Scientist: The target is the sulfurtransferase TusA from Pseudomonadota: MNIDLEIDARGLLCPLPVLRMKKRMQALPAGAIVRLLADDPAAHVDVPHFCAEAGHDFIGARDSAFTVRKG

The starting antibody Fv, numbered sequentially along each chain, is: VH: EVQLLESGGGLVQPGGSLRLSCAASGLTFSRYPMTWVRQAPGKGLEWVSGINPDGSFTYYADSVKGRFTISRDNSKNTLYLQMNSLRAEDTAVYYCAKDDHFELYFEYWGQGTLVTVSS VL: DIQMTQSPSSLSASVGDRVTITCRSSQGIEDYLAWYQQKPEKAPQSLIYAASTLQSGVPSRFSGSGSGTDFTLTISNLQPEDFATYYCQQLYNRPYTFGGGTKVEIK

The predicted pose of the binder on its target:
Amino acid sequence: MNIDLEIDARGLLCPLPVLRMKKRMQALPAGAIVRLLADDPAAHVDVPHFCAEAGHDFIGARDSAFTVRKG
Amino acid sequence: EVQLLESGGGLVQPGGSLRLSCAASGLTFSRYPMTWVRQAPGKGLEWVSGINPDGSFTYYADSVKGRFTISRDNSKNTLYLQMNSLRAEDTAVYYCAKDDHFELYFEYWGQGTLVTVSS
Amino acid sequence: DIQMTQSPSSLSASVGDRVTITCRSSQGIEDYLAWYQQKPEKAPQSLIYAASTLQSGVPSRFSGSGSGTDFTLTISNLQPEDFATYYCQQLYNRPYTFGGGTKVEIK
Repeated sequence: MNIDLEIDARGLLCPLPVLRMKKRMQALPAGAIVRLLADDPAAHVDVPHFCAEAGHDFIGARDSAFTVRKG
Repeated sequence: EVQLLESGGGLVQPGGSLRLSCAASGLTFSRYPMTWVRQAPGKGLEWVSGINPDGSFTYYADSVKGRFTISRDNSKNTLYLQMNSLRAEDTAVYYCAKDDHFELYFEYWGQGTLVTVSS
Repeated sequence: DIQMTQSPSSLSASVGDRVTITCRSSQGIEDYLAWYQQKPEKAPQSLIYAASTLQSGVPSRFSGSGSGTDFTLTISNLQPEDFATYYCQQLYNRPYTFGGGTKVEIK
């Protein structure tokens, strides 16, 4: 899978990882693939929630990596 | 219209317990983090505790850690604060607030409920 | 914990004045700063979030600026309804600490 943007937010506490992703995604076209690295366990709740509220597709999570497609 | 209504405040002796409730309406309660903020009479605002949307993560200021427990019942649209081992310095108006986590501010506040801890 | 130092603690001003309130954090918080207005015996109300974004319905005479550690709330052309206490809050890390407040009083 081609990643259009990777954001390293490890070491940051929620909601900061998602907020970093939100800011960086503003410049991306619809359909862009974003990978967010976050190690706060709350990111497993925050990332899918943000995607649902903002209209993005939550593709999945593996370890500390979260993959999102911009809607 | 979003409304947050706190209840359960009152007069309690040091070492006592009290449970605060915050009834929410006009929003999809289960989508939002919630928080408690307190204000001692004539003093500033102090963040007390927070809880994420499904209740799986809770957070506390050091001043209340081990004594207070935040919880929520999403089926009743209600936020709670169980306060144990109360001290005089816990005397304050307690506000519940909707934590607009992804917008970086507390958007809606209740009117507050007064807790007085006094002999 | 991130300490928020707000100054002045109080000020006296007349209608029409321009007032400036400052807030300083003990560490970098980027732009994760909010400002609130509180009138006596009322709950706080949101004015500004993300350091400089005005909340919907807030008059344009309010403005916020700054990033990192130093932040400013400015009220231009002070109005009678603006006499209140103002608080900054960082939302960078929990606990989400507030500044000590600035009481704006009528001269």

Colleague: All structures and binding changes here are computed predictions, not measurements.

Scientist: What does heavy-chain F57V do?

Colleague: It ranks worse than the starting design. Heavy-chain Phe57, in CDR-H2, rests against the target's Pro41, Ala42 and Val45. Valine may be too short to cover this nonpolar patch, but the variant has no reliably predicted placement, so its contacts are unknown.

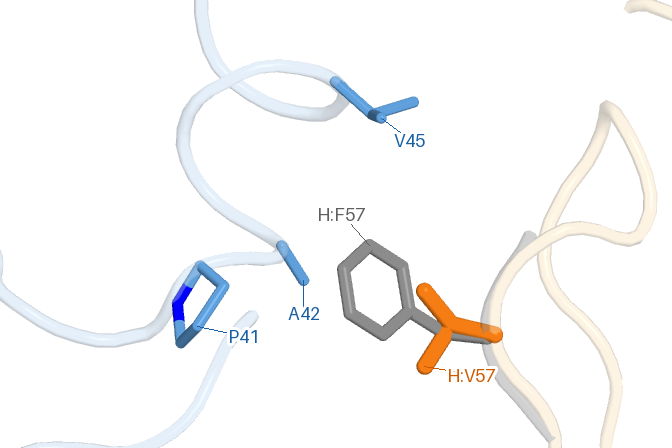
Heavy-chain F57V, overlaid on the earlier design's pose, near target Pro41, Ala42 and Val45, with the old side chain gray, the new one orange and target residues blue. These views use one predicted model apiece and draw its polar contacts as dashes; the text counts only contacts that most of the models share.

Scientist: And light-chain Y96L?

Colleague: That also scores below the start. Light-chain Tyr96, in CDR-L3, only grazes the target's Cys14 and Pro15. The ring might support neighboring binder loops, though this variant's binding geometry is also too uncertain to tell.

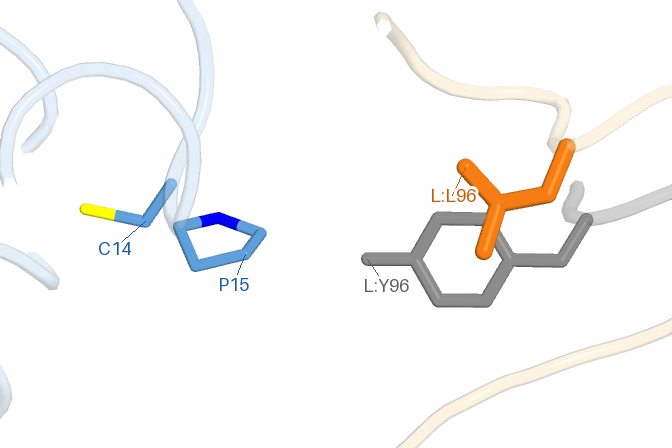
Light-chain Y96L beside target Cys14 and Pro15.

Scientist: How does heavy-chain P33Y fare?

Colleague: It comes out far ahead in the prediction and becomes the best design so far. Heavy-chain Pro33, in CDR-H1, makes no consistent target contact, whereas tyrosine hydrogen-bonds to the target's Asp46. A long side chain with a hydroxyl suits a carboxylate, which plausibly explains the gain, even though light-chain Asp31 loses its salt bridge to target Lys23.

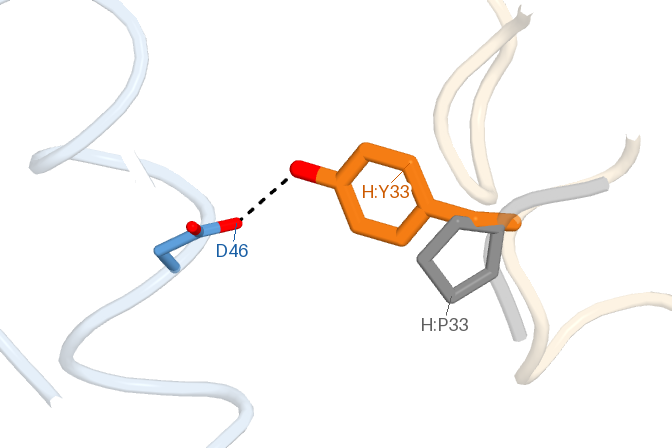
Heavy-chain P33Y beside target Asp46.

Scientist: With that tyrosine in place, what about heavy-chain F57W?

Colleague: It is computed to be unfavorable, so phenylalanine stays. Tryptophan still meets the target's Pro41 and Ala42 but gives up Val45. The larger ring seems to fit this patch less completely.

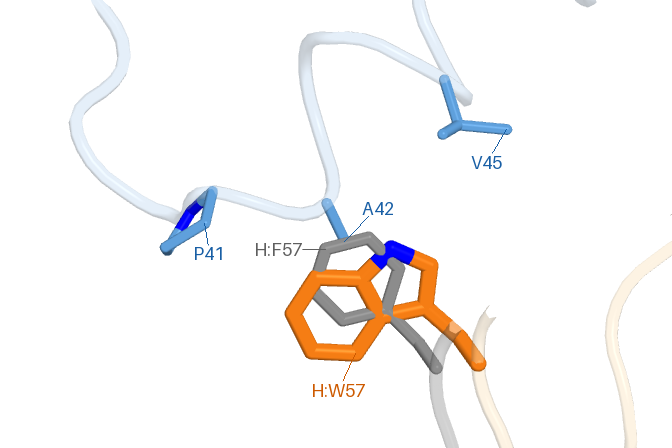
Heavy-chain F57W near target Pro41, Ala42 and Val45.

Scientist: What happens with heavy-chain L104I and light-chain Y92F together?

Colleague: The pair ranks worse. In CDR-H3, heavy-chain Leu104 touches the target's Pro15 and Leu19, while isoleucine keeps only Leu19. Nearby, heavy-chain Phe102 loses contact with both. In CDR-L3, light-chain residue 92 lies against target Leu16 with either ring. Isoleucine's earlier branching may disturb the heavy-chain loop's fit, but the two mutations' effects can't be separated.

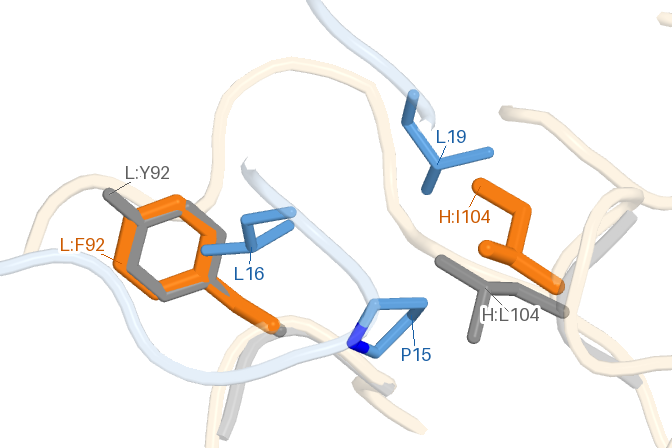
Heavy-chain L104I and light-chain Y92F with target Pro15, Leu16 and Leu19.

Scientist: What about light-chain D31E?

Colleague: It scores above the best design so far and is carried forward. Light-chain Asp31, in CDR-L1, now only brushes the target's Lys23, while glutamate forms a salt bridge with it. The extra methylene probably brings the charge within reach. The gain comes despite heavy-chain Phe102 losing contact with target Leu19.

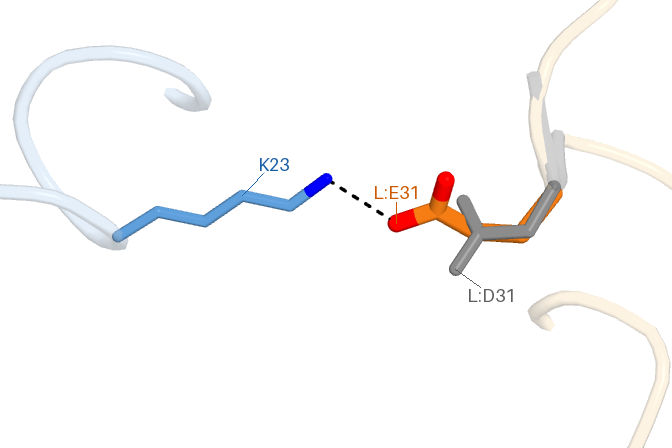
Light-chain D31E beside target Lys23.

Scientist: And light-chain N93I?

Colleague: That comes out behind in the prediction. Light-chain Asn93, in CDR-L3, skims the target's Leu13 and Leu16. A nonpolar side chain might seem suited to those leucines, but isoleucine makes no lasting target contact, so its hydrophobic surface apparently finds no partner.

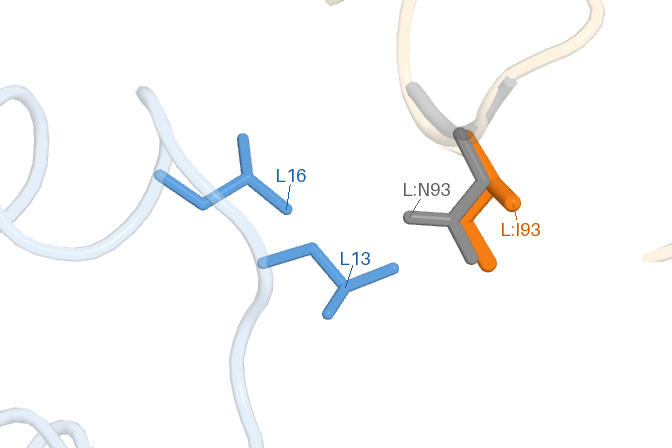
Light-chain N93I near target Leu13 and Leu16.

Scientist: How does light-chain Y92L compare?

Colleague: It ranks worse. Leucine sits against the target's Leu16, as tyrosine does, while heavy-chain His101 in CDR-H3 stops pressing against target Asp46. The local contacts don't explain the drop.

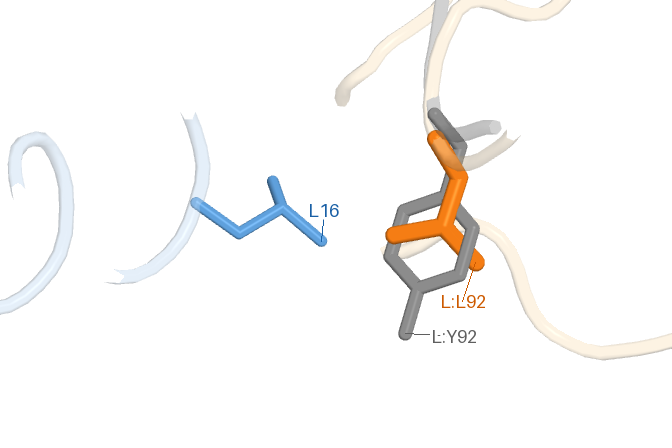
Light-chain Y92L beside target Leu16.

Scientist: What does light-chain Y32F change?

Colleague: It scores about the same, and tyrosine stays. Either ring at this CDR-L1 position covers the target's Leu16 and Leu19, suggesting that the hydroxyl adds little. Light-chain Glu31 loses its salt bridge to target Lys23 without an evident cost, so that bridge alone is an imperfect guide to the outcome.

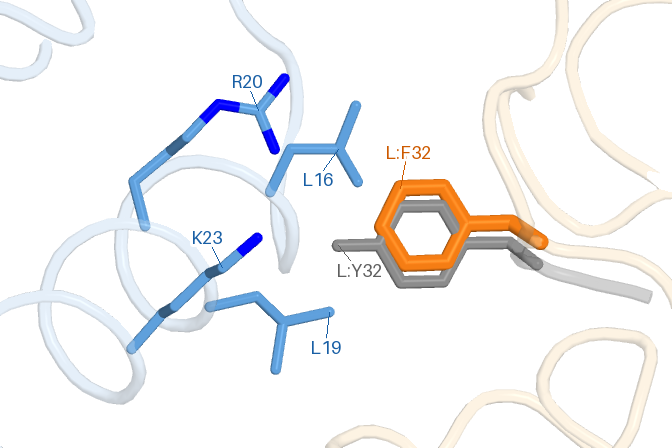
Light-chain Y32F with target Leu16, Leu19, Arg20 and Lys23.

Scientist: And heavy-chain E103Q?

Colleague: It is computed to be roughly neutral and isn't kept. Heavy-chain Glu103, in CDR-H3, forms a salt bridge with the target's Lys22, while uncharged glutamine has no stable contact. The bridge may be worth little because pairing charges also means pulling them away from water.

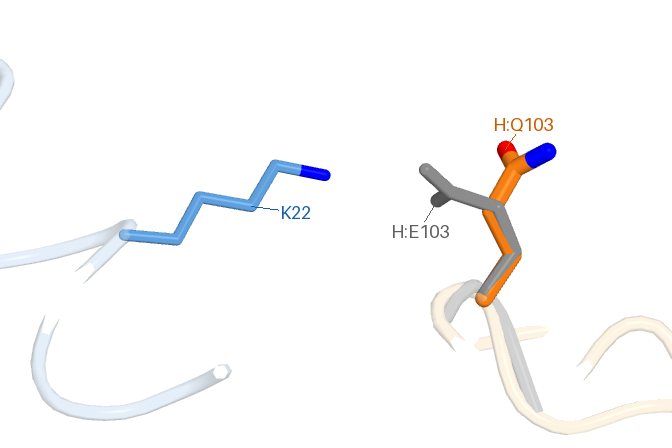
Heavy-chain E103Q beside target Lys22.

Scientist: What comes of heavy-chain N52Y/F57W?

Colleague: The pair is computed to be favorable and becomes the best design so far. In CDR-H2, heavy-chain Asn52 only grazes the target's Val45. Tyrosine lies across target Ala42, Val45 and Asp46, and hydrogen-bonds to Asp46. Heavy-chain Trp57 again holds target Pro41 and Ala42 while releasing Val45. Elsewhere, heavy-chain Tyr33 gains contact with target His49, and heavy-chain Phe102 gains a backbone hydrogen bond to target Lys22.

Since F57W alone ranks worse in an earlier design, the new tyrosine is the likelier source of the gain, perhaps covering what tryptophan leaves open. No trial tests it alone, though.

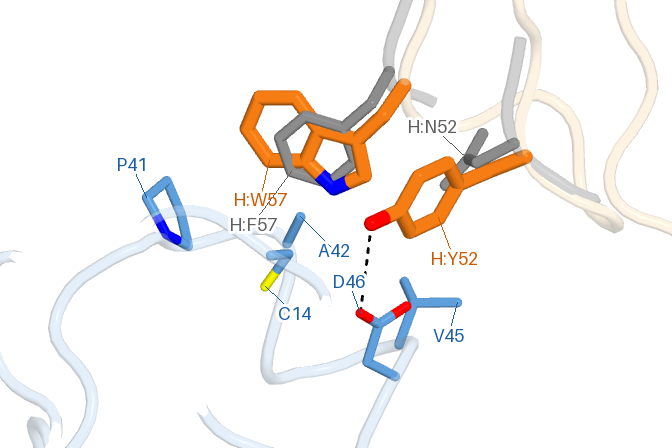
Heavy-chain N52Y/F57W with target Cys14, Pro41, Ala42, Val45 and Asp46.

Scientist: From there, what about heavy-chain R31D/Y52N?

Colleague: It scores far below the best design so far. Returning to asparagine trades heavy-chain Tyr52's broad contact and its hydrogen bond to target Asp46 for a faint touch on target Val45. In CDR-H1, heavy-chain residue 31 keeps its backbone hydrogen bond to target His49 as either arginine or aspartate. Losing the tyrosine is a plausible cause, but the charge reversal may contribute, since heavy-chain Arg31 pairs with target Glu53 in the starting design.

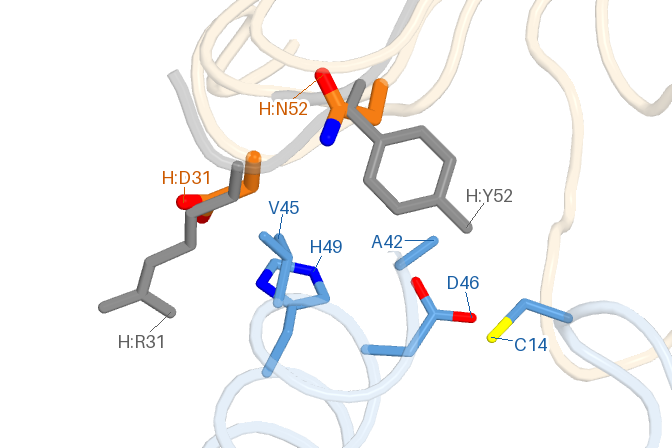
Heavy-chain R31D/Y52N with target Cys14, Ala42, Val45, Asp46 and His49.

Scientist: And heavy-chain Y52P with light-chain Y32G?

Colleague: That ranks far worse. Heavy-chain Pro52 scarcely reaches the target's Val45 and offers no hydrogen bond to Asp46. Light-chain Tyr32 covers target Leu16 and Leu19 and, in this design, hydrogen-bonds to Arg20, while glycine keeps none of that. Heavy-chain Phe102's bond to target Lys22 and light-chain Glu31's bridge to target Lys23 also disappear. Removing rings from two patches probably leaves both underfilled, though each mutation's share is unknown.

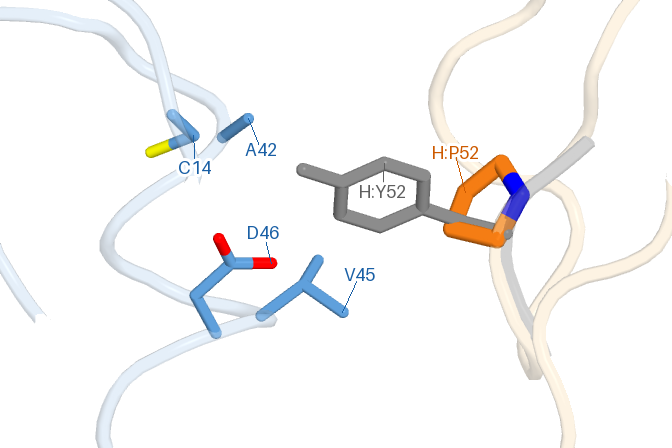
Heavy-chain Y52P with target Cys14, Ala42, Val45 and Asp46.

Scientist: How about heavy-chain H101F with light-chain E30Q?

Colleague: The combination comes out far behind in the prediction. Heavy-chain His101 touches the target's Pro15 and Asp46, hydrogen-bonding to the latter. Phenylalanine, with no polar ring atoms, keeps only Pro15. In CDR-L1, light-chain Glu30's salt bridge to target Arg20 gives way to glutamine's slight contact with target Lys23.

Heavy-chain Arg31 and Tyr33 also lose their contacts with target His49, and heavy-chain Asp100 ends up near the like-charged target Glu53. The lost polar partnerships could explain the drop, but neither mutation can be singled out.

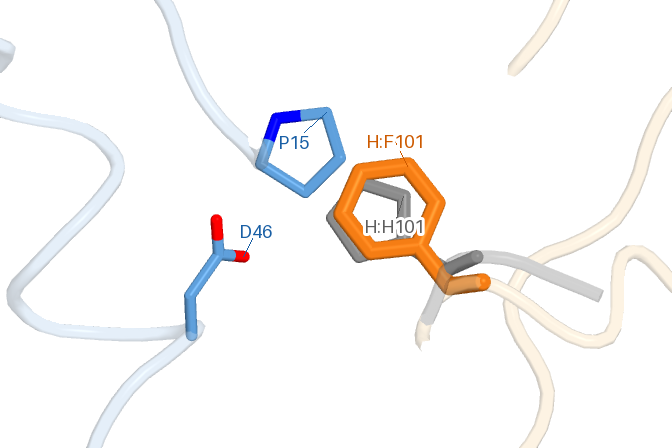
Heavy-chain H101F beside target Pro15 and Asp46.

Scientist: What does light-chain Y92A do?

Colleague: It ranks about level, so tyrosine stays. Alanine hardly reaches the target's Leu16, heavy-chain His101 again fits less closely against target Asp46, and heavy-chain Asp100 approaches target Glu53. The ring therefore seems dispensable here. Why leucine scores below tyrosine in an earlier design while alanine doesn't here is unclear from the contacts.

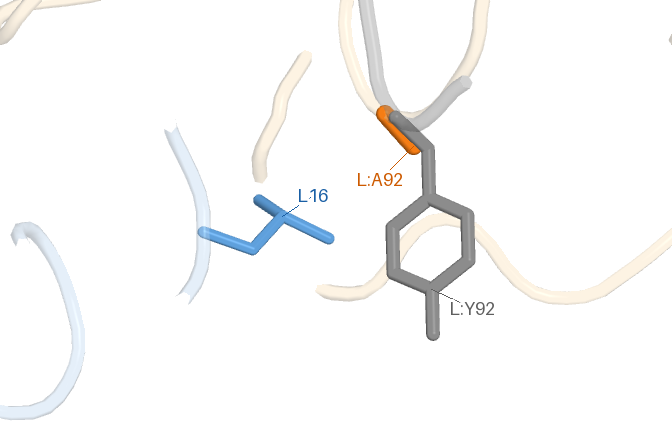
Light-chain Y92A beside target Leu16.

Scientist: Which design is best overall?

Colleague: The one with heavy-chain P33Y/N52Y/F57W and light-chain D31E. It ranks far better than the start and has a confidently predicted interface: VH: EVQLLESGGGLVQPGGSLRLSCAASGLTFSRYYMTWVRQAPGKGLEWVSGIYPDGSWTYYADSVKGRFTISRDNSKNTLYLQMNSLRAEDTAVYYCAKDDHFELYFEYWGQGTLVTVSS VL: DIQMTQSPSSLSASVGDRVTITCRSSQGIEEYLAWYQQKPEKAPQSLIYAASTLQSGVPSRFSGSGSGTDFTLTISNLQPEDFATYYCQQLYNRPYTFGGGTKVEIK

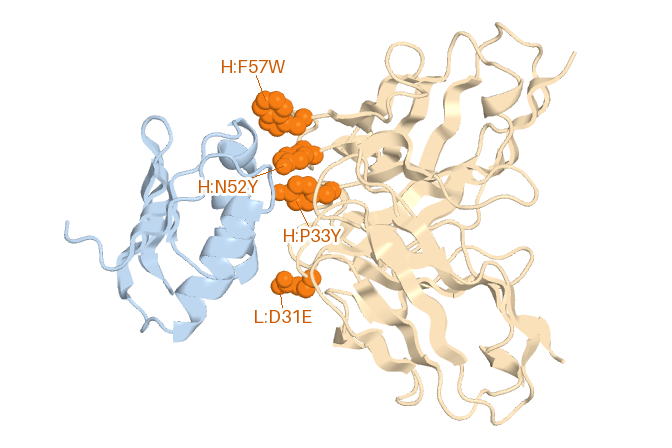
The final complex, with the target pale blue, the binder pale orange and side chains that differ from the start as orange spheres.

Scientist: So what does this target want from a binder?

Colleague: The predictions favor hydrogen-bonding rings around the target's Asp46, supplied by heavy-chain Tyr33, Tyr52 and His101. The evidence is clearest for Tyr33, whose introduction alone gives a large predicted gain.

They also favor well-fitted nonpolar cover. That means an aromatic at heavy-chain 57 over target Pro41 and Ala42, with tryptophan succeeding only alongside heavy-chain Tyr52. It also means a ring at light-chain 32 over target Leu16 and Leu19, and leucine at heavy-chain 104 against target Pro15 and Leu19. Heavy-chain Phe102 spans target residues from Pro15 and Val18 to His49 and Phe50, although no trial mutates it.

Glutamates at light-chain 30 and 31 complement the target's Arg20 and Lys23, with the longer acid preferred at 31. The charge at heavy-chain 103 and the ring at light-chain 92 appear to matter less.

The predictions argue against shrinking heavy-chain 52 or 57, stripping polar partners from target Asp46, and placing aliphatic side chains such as leucine at light-chain 92 or 96, or isoleucine at light-chain 93, just because the nearby target surface is nonpolar.